Student: The target is the uncharacterized protein MJ0282 from Methanocaldococcus jannaschii.

Target sequence: MKMFHKIYFGDSVVKLTEEMVKSLENEIVFIATASKDGVPNVAAMRAIKVLDAEKGIVLIADNFMNKTLKNILENPKVALTTANCKDMPYQYKGTAEYYKEGEYLKIAEEVDKALKPDLKPKGAVVIKITEIYNLKSGPDAGKLIAKDE

Starting minibinder: SNNYEGTLDKEAEEELGKILKAGADLKAVKKFIKKNLPDYTPVASPQKEESEDATKYTIFARQKNPKKRPKYARIEFWIGTEKAIDEIEKAN

Predicted structure:
Amino acid sequence: MKMFHKIYFGDSVVKLTEEMVKSLENEIVFIATASKDGVPNVAAMRAIKVLDAEKGIVLIADNFMNKTLKNILENPKVALTTANCKDMPYQYKGTAEYYKEGEYLKIAEEVDKALKPDLKPKGAVVIKITEIYNLKSGPDAGKLIAKDE
Amino acid sequence: SNNYEGTLDKEAEEELGKILKAGADLKAVKKFIKKNLPDYTPVASPQKEESEDATKYTIFARQKNPKKRPKYARIEFWIGTEKAIDEIEKAN
């Protein structure tokens, strides 16, 4: 049995663990958005890929977004969580940008192809995760795990 | 930017390894952090990721003094077979 470790210090420490990546990519993801006036919306998404776990960057293919996209364009603040029959492990908060073309659209096309070959995305939402909270039941429920400032 | 990397000395690494193997009790981890990273406090229990050959623990901590930087620390800690850990060291 052997051990290895590293310590990272910084004002940006958000990282998606392997468990978080698997959850985001394999479970139904709920995205919460709000208008500039704070009118909330929530939608279920399945066409999602973690682009960079170390930096907390996630892509969602825009197949059928309507209110979600309208909100993102006027208010980039978003929240995510995942469906889990037994536990709801994490809440993520971040900022979103929307892309109608370029490399992110190409990645969204690949995500759609793996999910359903006939899907063609209108664009891609790219989210930088800046906060992670624990939603697992127990003594740490609701506690902040990581935050970038 | 205030981002940088650090390490525990060998004795501290062994101490943390024992705590994590014993079940990663949050009270024990808090005591360890108070001793070895006294400017910081853990924000939750260690996050655990198991594989066949290794287990990875991630500890997120925050700076106790709001005027001090860096604001956050993250310890990544692997325990596993010699082969698996050697491969992880090469990748990092």

Tutor: Every structure and outcome here comes from a computed prediction of the interface, not from a measurement.

Student: What happens with the binder changes P42L, S51K, Y72V and N92Q?

Tutor: Computed binding stays about level, so the starting design remains the baseline. In the binder's fifth strand, Y72 rests against target D11, V13 and K147. The smaller valine touches target S12 instead but keeps the backbone hydrogen bond to G10, which may be why it is tolerated.

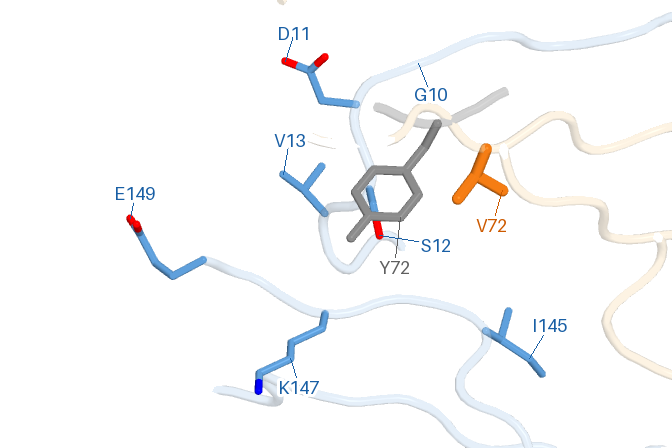
Y72V near target G10, S12 and K147, with the old side chain gray, the new one orange and target residues blue. Throughout, dashed lines are the polar contacts of just the one model drawn; the text goes by what most predictions agree on, which may be fewer bonds.

Student: What about E5V, G6A, I85D and N92Q?

Tutor: This variant is predicted to bind much like the baseline. In the binder's first strand, V5 gives up a salt bridge to target K6, while A6 adds a methyl group against target F9. In the last helix, D85 loses isoleucine's packing with target K2, M3 and F4. Gains and losses may offset each other.

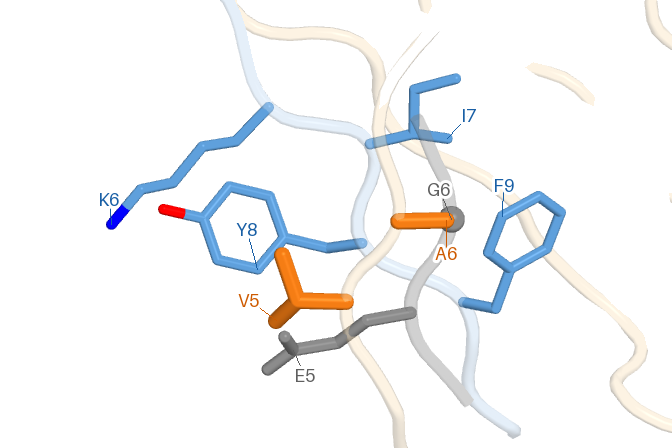
E5V and G6A beside target K6, I7, Y8 and F9.

Student: And L8Q, Q47L, Y72E and G80Y?

Tutor: Computed binding goes down, and the binder cannot be placed reliably. Binder L8 normally lies against target H5 and I7, so losing that hydrophobic side chain along with the ring at 72 is a plausible cost, though no change is isolated.

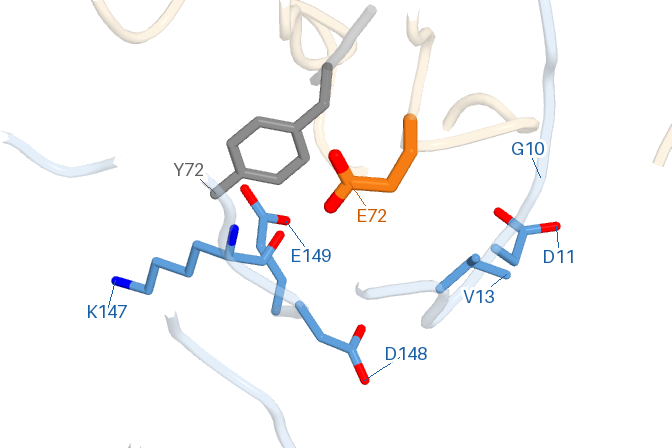
Y72E with target D11, V13, K147 and E149.

Student: How do E5V, F60Q and N92Q fare?

Tutor: Predicted binding hardly moves. In the binder's fourth strand, Q60 trades aromatic packing against target I145 and A146 for contact with V13. At the binder's tail, Q92 gains a hydrogen bond to target Y8.

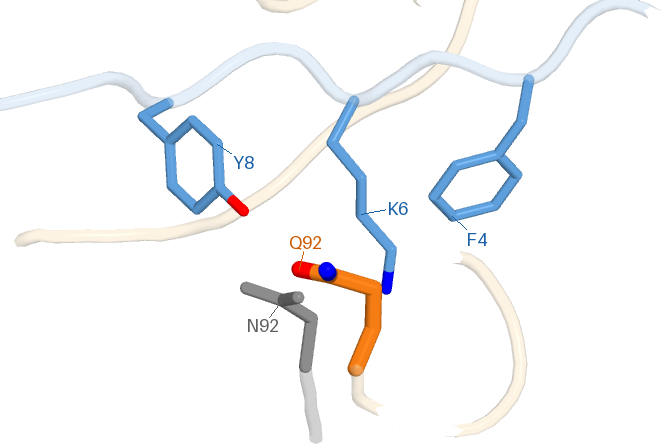
N92Q among target F4, K6 and Y8.

Student: What do N3S, K21F, G80Y and I85W do?

Tutor: They leave computed binding about the same. Binder S3 hydrogen-bonds to target Y8, and F21 reaches target M1. Binder Y80 keeps its backbone pairing with target K2, while W85 loses target M3 and F4. The added aromatic bulk brings no net benefit.

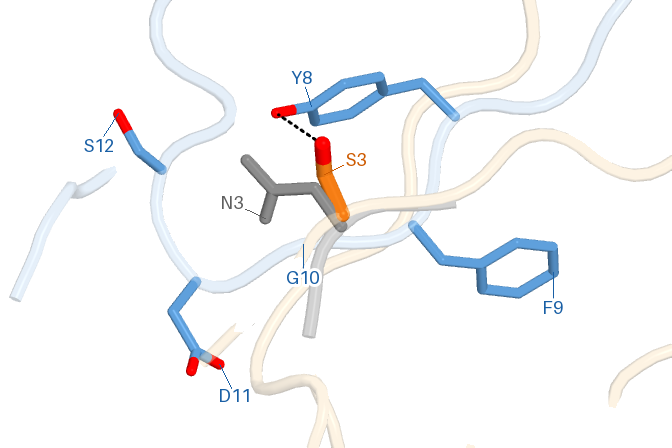
N3S alongside target Y8 through S12.

Student: Suppose the changes are G6M, K71Y and E76Q.

Tutor: By the model, binding is about as likely as before. Neutral Q76 loses the salt bridge to target K15 but stays paired with the backbone of K6. Binder M6 adds packing against target I7 and F9, while Y71 gives up a salt bridge to target E149.

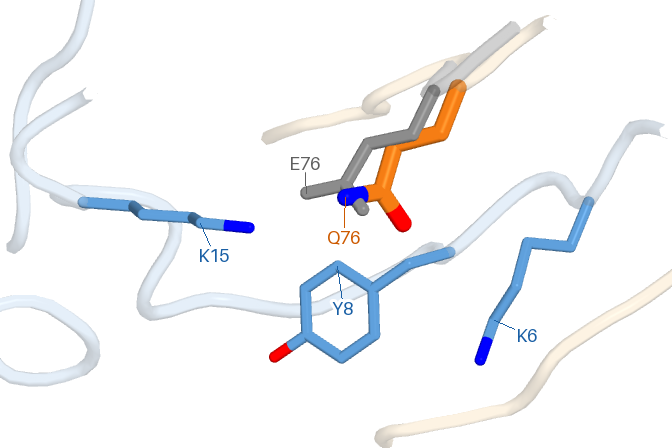
E76Q next to target K6, Y8 and K15.

Student: What about Y4W, A73I and R74E?

Tutor: Computed binding holds steady. Binder positions 4 and 73 still offer hydrophobic surfaces to target F9. Reversing the charge at 74 replaces a salt bridge to target E54 with one to K15, possibly an even exchange, and the backbone pairing with target Y8 survives.

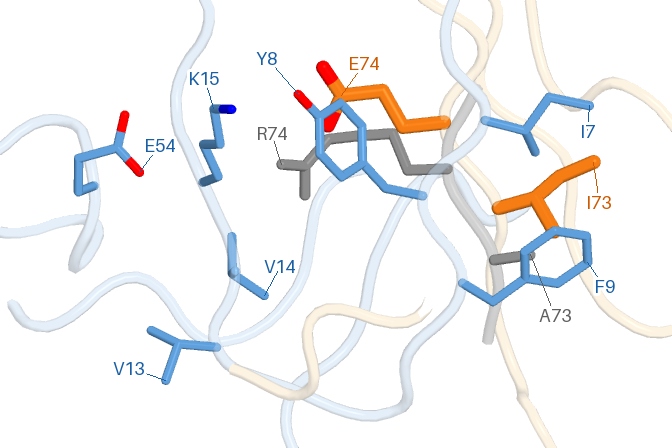
R74E and A73I with target Y8, F9, K15 and E54.

Student: And L8Y, E13N, A44F and I85E?

Tutor: This variant is predicted to bind more weakly. Its placement is too uncertain to read new contacts. In the baseline, binder L8, E13 and I85 together cover target K2 through H5, plus I7, so disturbing that cover may contribute, as may the bulk at 44.

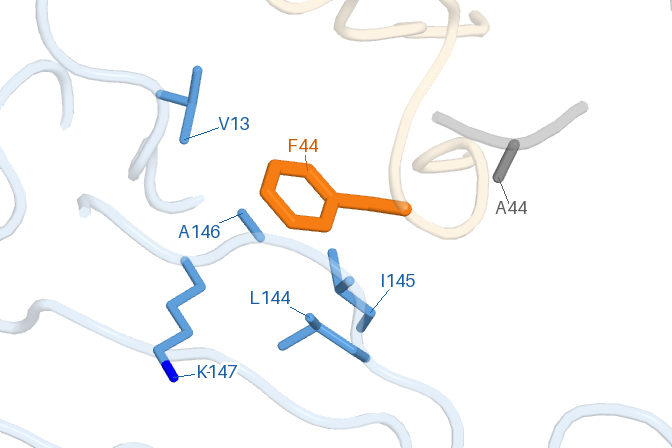
A44F near target L144, I145 and A146, with the old binder laid onto the new pose.

Student: How about G6A, K21A, V43A and E76D?

Tutor: There is little change in predicted binding. The shorter D76 loses the salt bridge to target K15, and A43 only grazes target L144, where valine packs. Binder A6 again meets target F9, perhaps compensating.

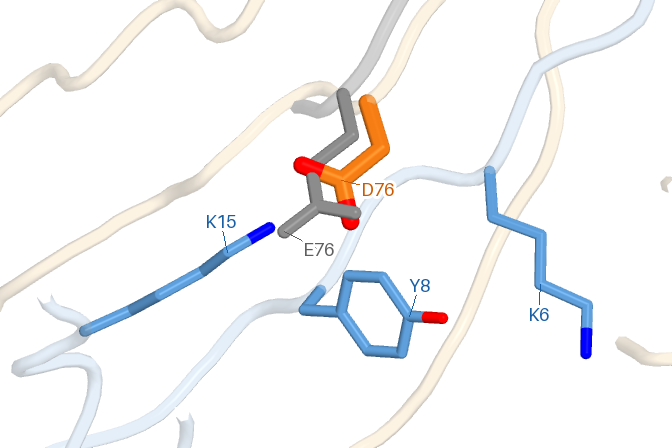
E76D beside target K6, Y8 and K15.

Student: What comes of G6Q, E49N and E89D?

Tutor: Computed binding is similar, so the starting design is still the baseline. In the binder's third strand, N49 loses its hold on target T17 and E18, and in the last helix D89 loses a salt bridge to target K2. A new bridge from binder K56 to target E19 may help balance this.

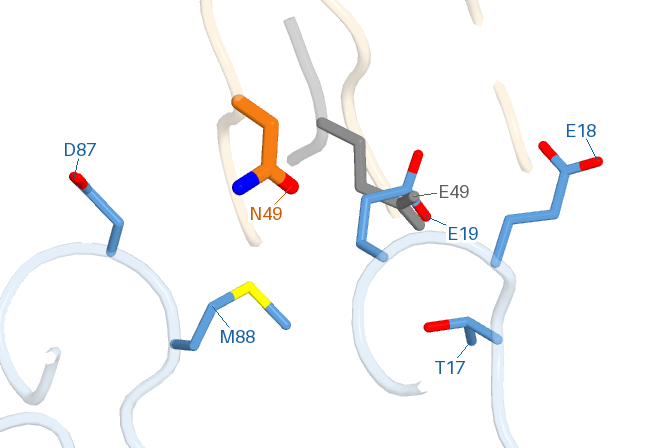
E49N with target T17, E18, E19, D87 and M88.

Student: What about G17A, Q47I, F77H and I85D?

Tutor: This variant is predicted to bind more tightly and becomes the baseline. In the binder's first helix, A17 packs against target M3, which glycine hardly reaches, and alanine generally favors helices. Binder I47 replaces a hydrogen bond to target Y90 with nonpolar packing. Binder H77 keeps a ring against target M3 and H5, while D85 loses its contacts. The new packing may explain the gain, but the changes come together.

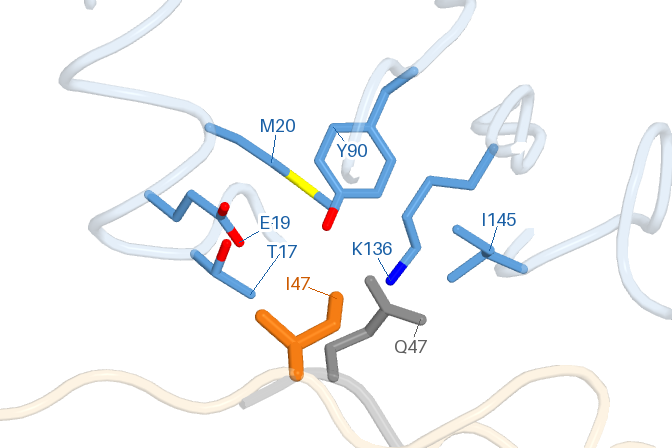
Q47I among target T17, M20, Y90 and I145.

Student: And E14K, K30R, Y72V and T81N?

Tutor: Computed binding falls. Binder R30 gains a salt bridge to target D140 but sits near the like charge of K143. Binder V72 touches target S12 in place of tyrosine's broader contact with D11, V13, L144 and K147. That could cost something here, although the starting design tolerates it.

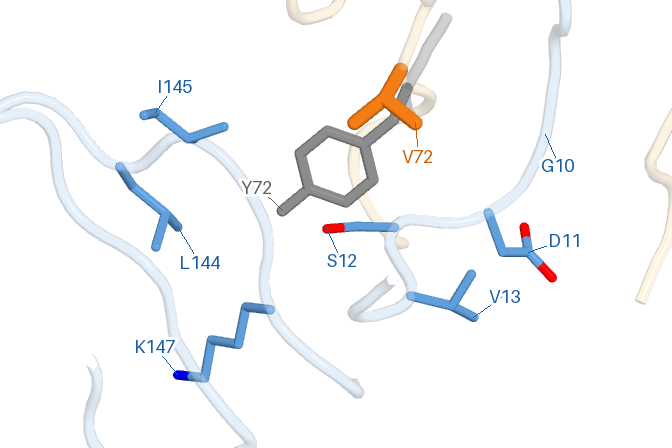
Y72V near target S12, V13, L144 and K147.

Student: What do T7E, L26E and V43P do?

Tutor: They make the design less likely to bind, by the model. In the binder's second helix, E26 bridges to target K143 but brings negative charge close to D140. Binder P43 keeps valine's contacts with target L144 and I145. Repulsion or a constrained loop could matter, but the contacts don't settle it.

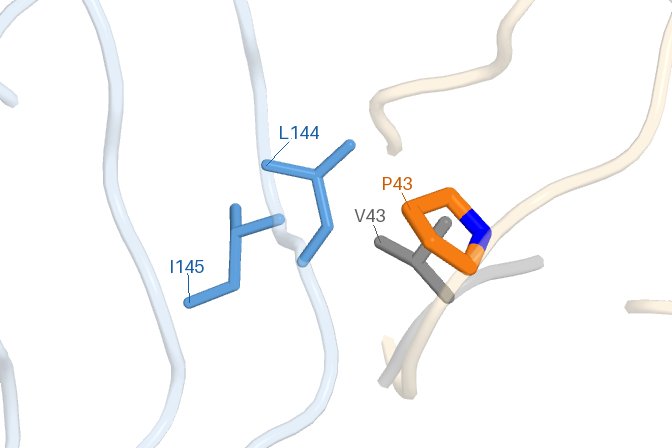
V43P beside target L144 and I145.

Student: How do E5T, P42L, Y72V and N92Q fare?

Tutor: Weaker binding is predicted, so the baseline stays. Binder T5 loses packing with target Y8, and V72 again exchanges tyrosine's broad contacts for target S12. Positions 42 and 92 make no lasting contact that might compensate.

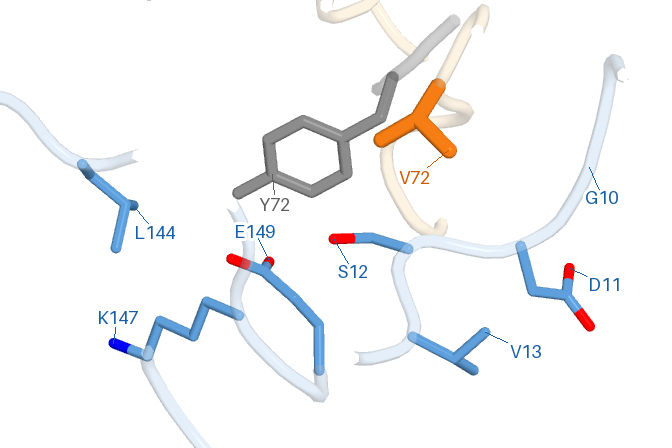
Y72V with target G10, S12, L144 and K147.

Student: What about E5T, V43A, S51K and R62T?

Tutor: Computed binding goes up, and these changes join the baseline. Binder K51, in a loop, forms a salt bridge to target E18 that serine cannot. Binder A43 leaves target L144 and I145 for K143, and its backbone hydrogen-bonds to N134. Binder T5 lies against target K6 and Y8, while T62 brushes target L144 and I145. Since E5T, V43A and S51K each appear earlier without a gain, the combination or R62T may be responsible.

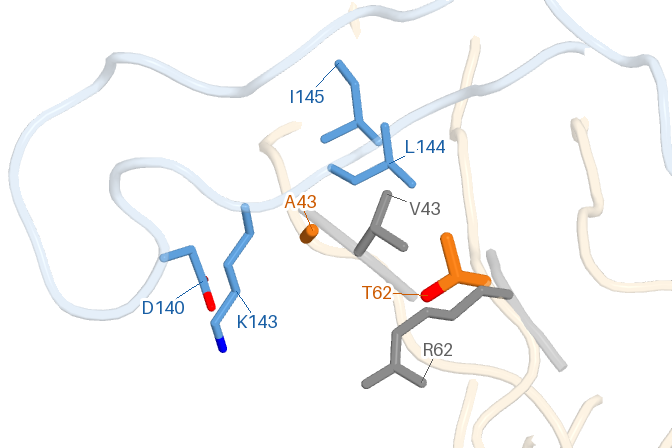
V43A and R62T near target D140, K143, L144 and I145.

Student: And T5E, G6A, I47Q and E82D?

Tutor: Predicted binding is essentially unchanged, and the baseline stands. Binder E5 regains its salt bridge to target K6. Binder Q47 hydrogen-bonds to target Y90 again but loses isoleucine's contact with M20. Either kind of side chain seems workable at 47.

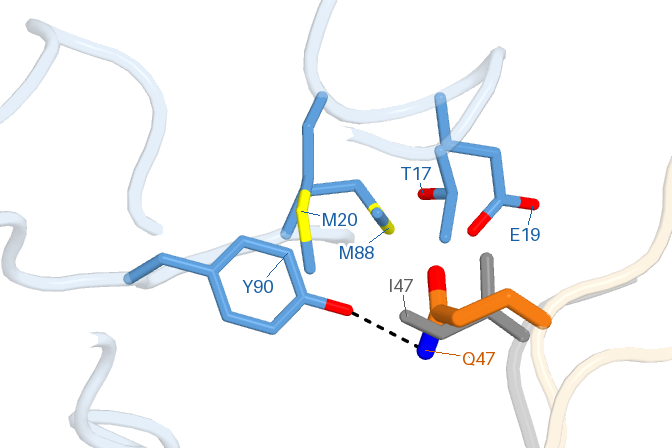
I47Q among target T17, M20 and Y90.

Student: What happens with N2Y, E49K, P70H and G80F?

Tutor: Computed binding drops sharply, leaving no trustworthy arrangement of the complex. In the baseline, binder E49 hydrogen-bonds to the backbone of target E18, P70 rests on target F9 and G10, and G80 pairs with target K2. Lysine cannot accept such a hydrogen bond, but an earlier variant tolerates losing it, and another tolerates a ring at 80, so the cause remains unclear.

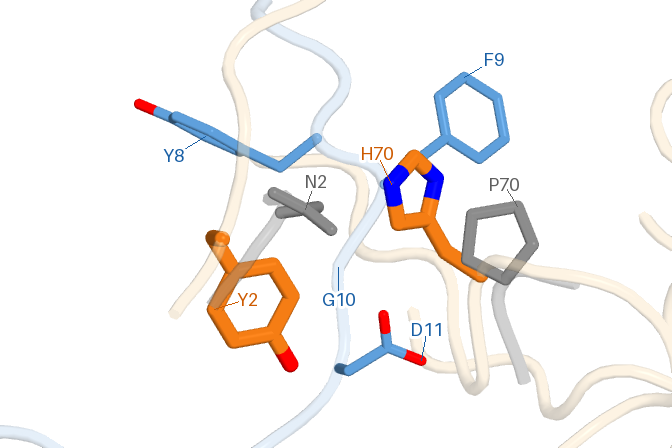
P70H and N2Y near target Y8 through D11, with the old binder laid onto the new pose.

Student: How about G6A, P42L and Y72V?

Tutor: The variant is more likely to bind, by the model, and becomes the baseline. Binder A6 adds packing against target F9, and the backbone of L42 hydrogen-bonds to target K143. Binder V72 now nestles against target L144, I145 and A146, a nonpolar patch suited to valine, whereas in earlier variants it meets S12. The changes already made at 43 and 62 may permit this fit.

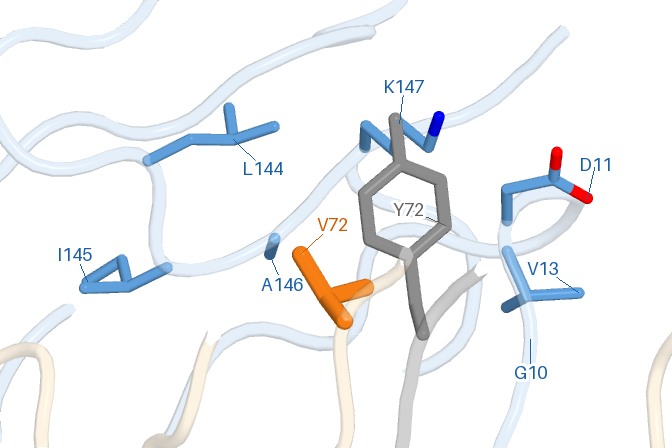
Y72V with target G10, L144, I145 and A146.

Student: Which design is best overall?

Tutor: That one, carrying E5T, G6A, G17A, P42L, V43A, Q47I, S51K, R62T, Y72V, F77H and I85D. It is predicted to bind far more tightly than the start, with moderate confidence in the interface.

Final sequence: SNNYTATLDKEAEEELAKILKAGADLKAVKKFIKKNLPDYTLAASPIKEEKEDATKYTIFATQKNPKKRPKVARIEHWIGTEKADDEIEKAN

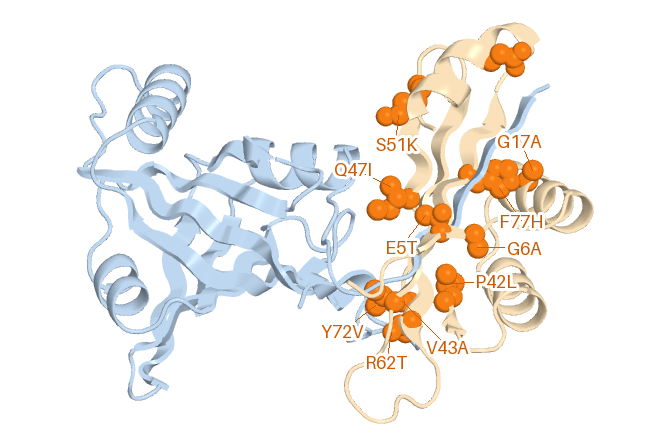
The whole final complex, with the target pale blue, the binder pale orange and side chains that differ from the start as orange spheres.

Student: So what does this target want from a binder?

Tutor: The predictions favor backbone pairing along target K2 through G10, supplied by binder positions 4 and 6 and alternate residues from 72 to 80. Hydrophobic side chains cover this stretch: binder Y4, A6, L37 and Y40 on target F9, binder L8 and I75 on target I7, and binder W78 on target F4.

Near target K143 through A146, they favor small residues at binder 43 and 62 together with valine at 72. Binder 47 can meet target Y90 through packing or a hydrogen bond, and lysine at 51 complements target E18, although several other salt bridges appear dispensable.

The predictions suggest caution about replacing binder L8, placing an acid near target D140, or changing 49 and 70 together, though each warning rests on grouped changes. Above all, they favor judging a side chain with its neighbors, since the same valine at 72 accompanies level, lower and higher computed binding.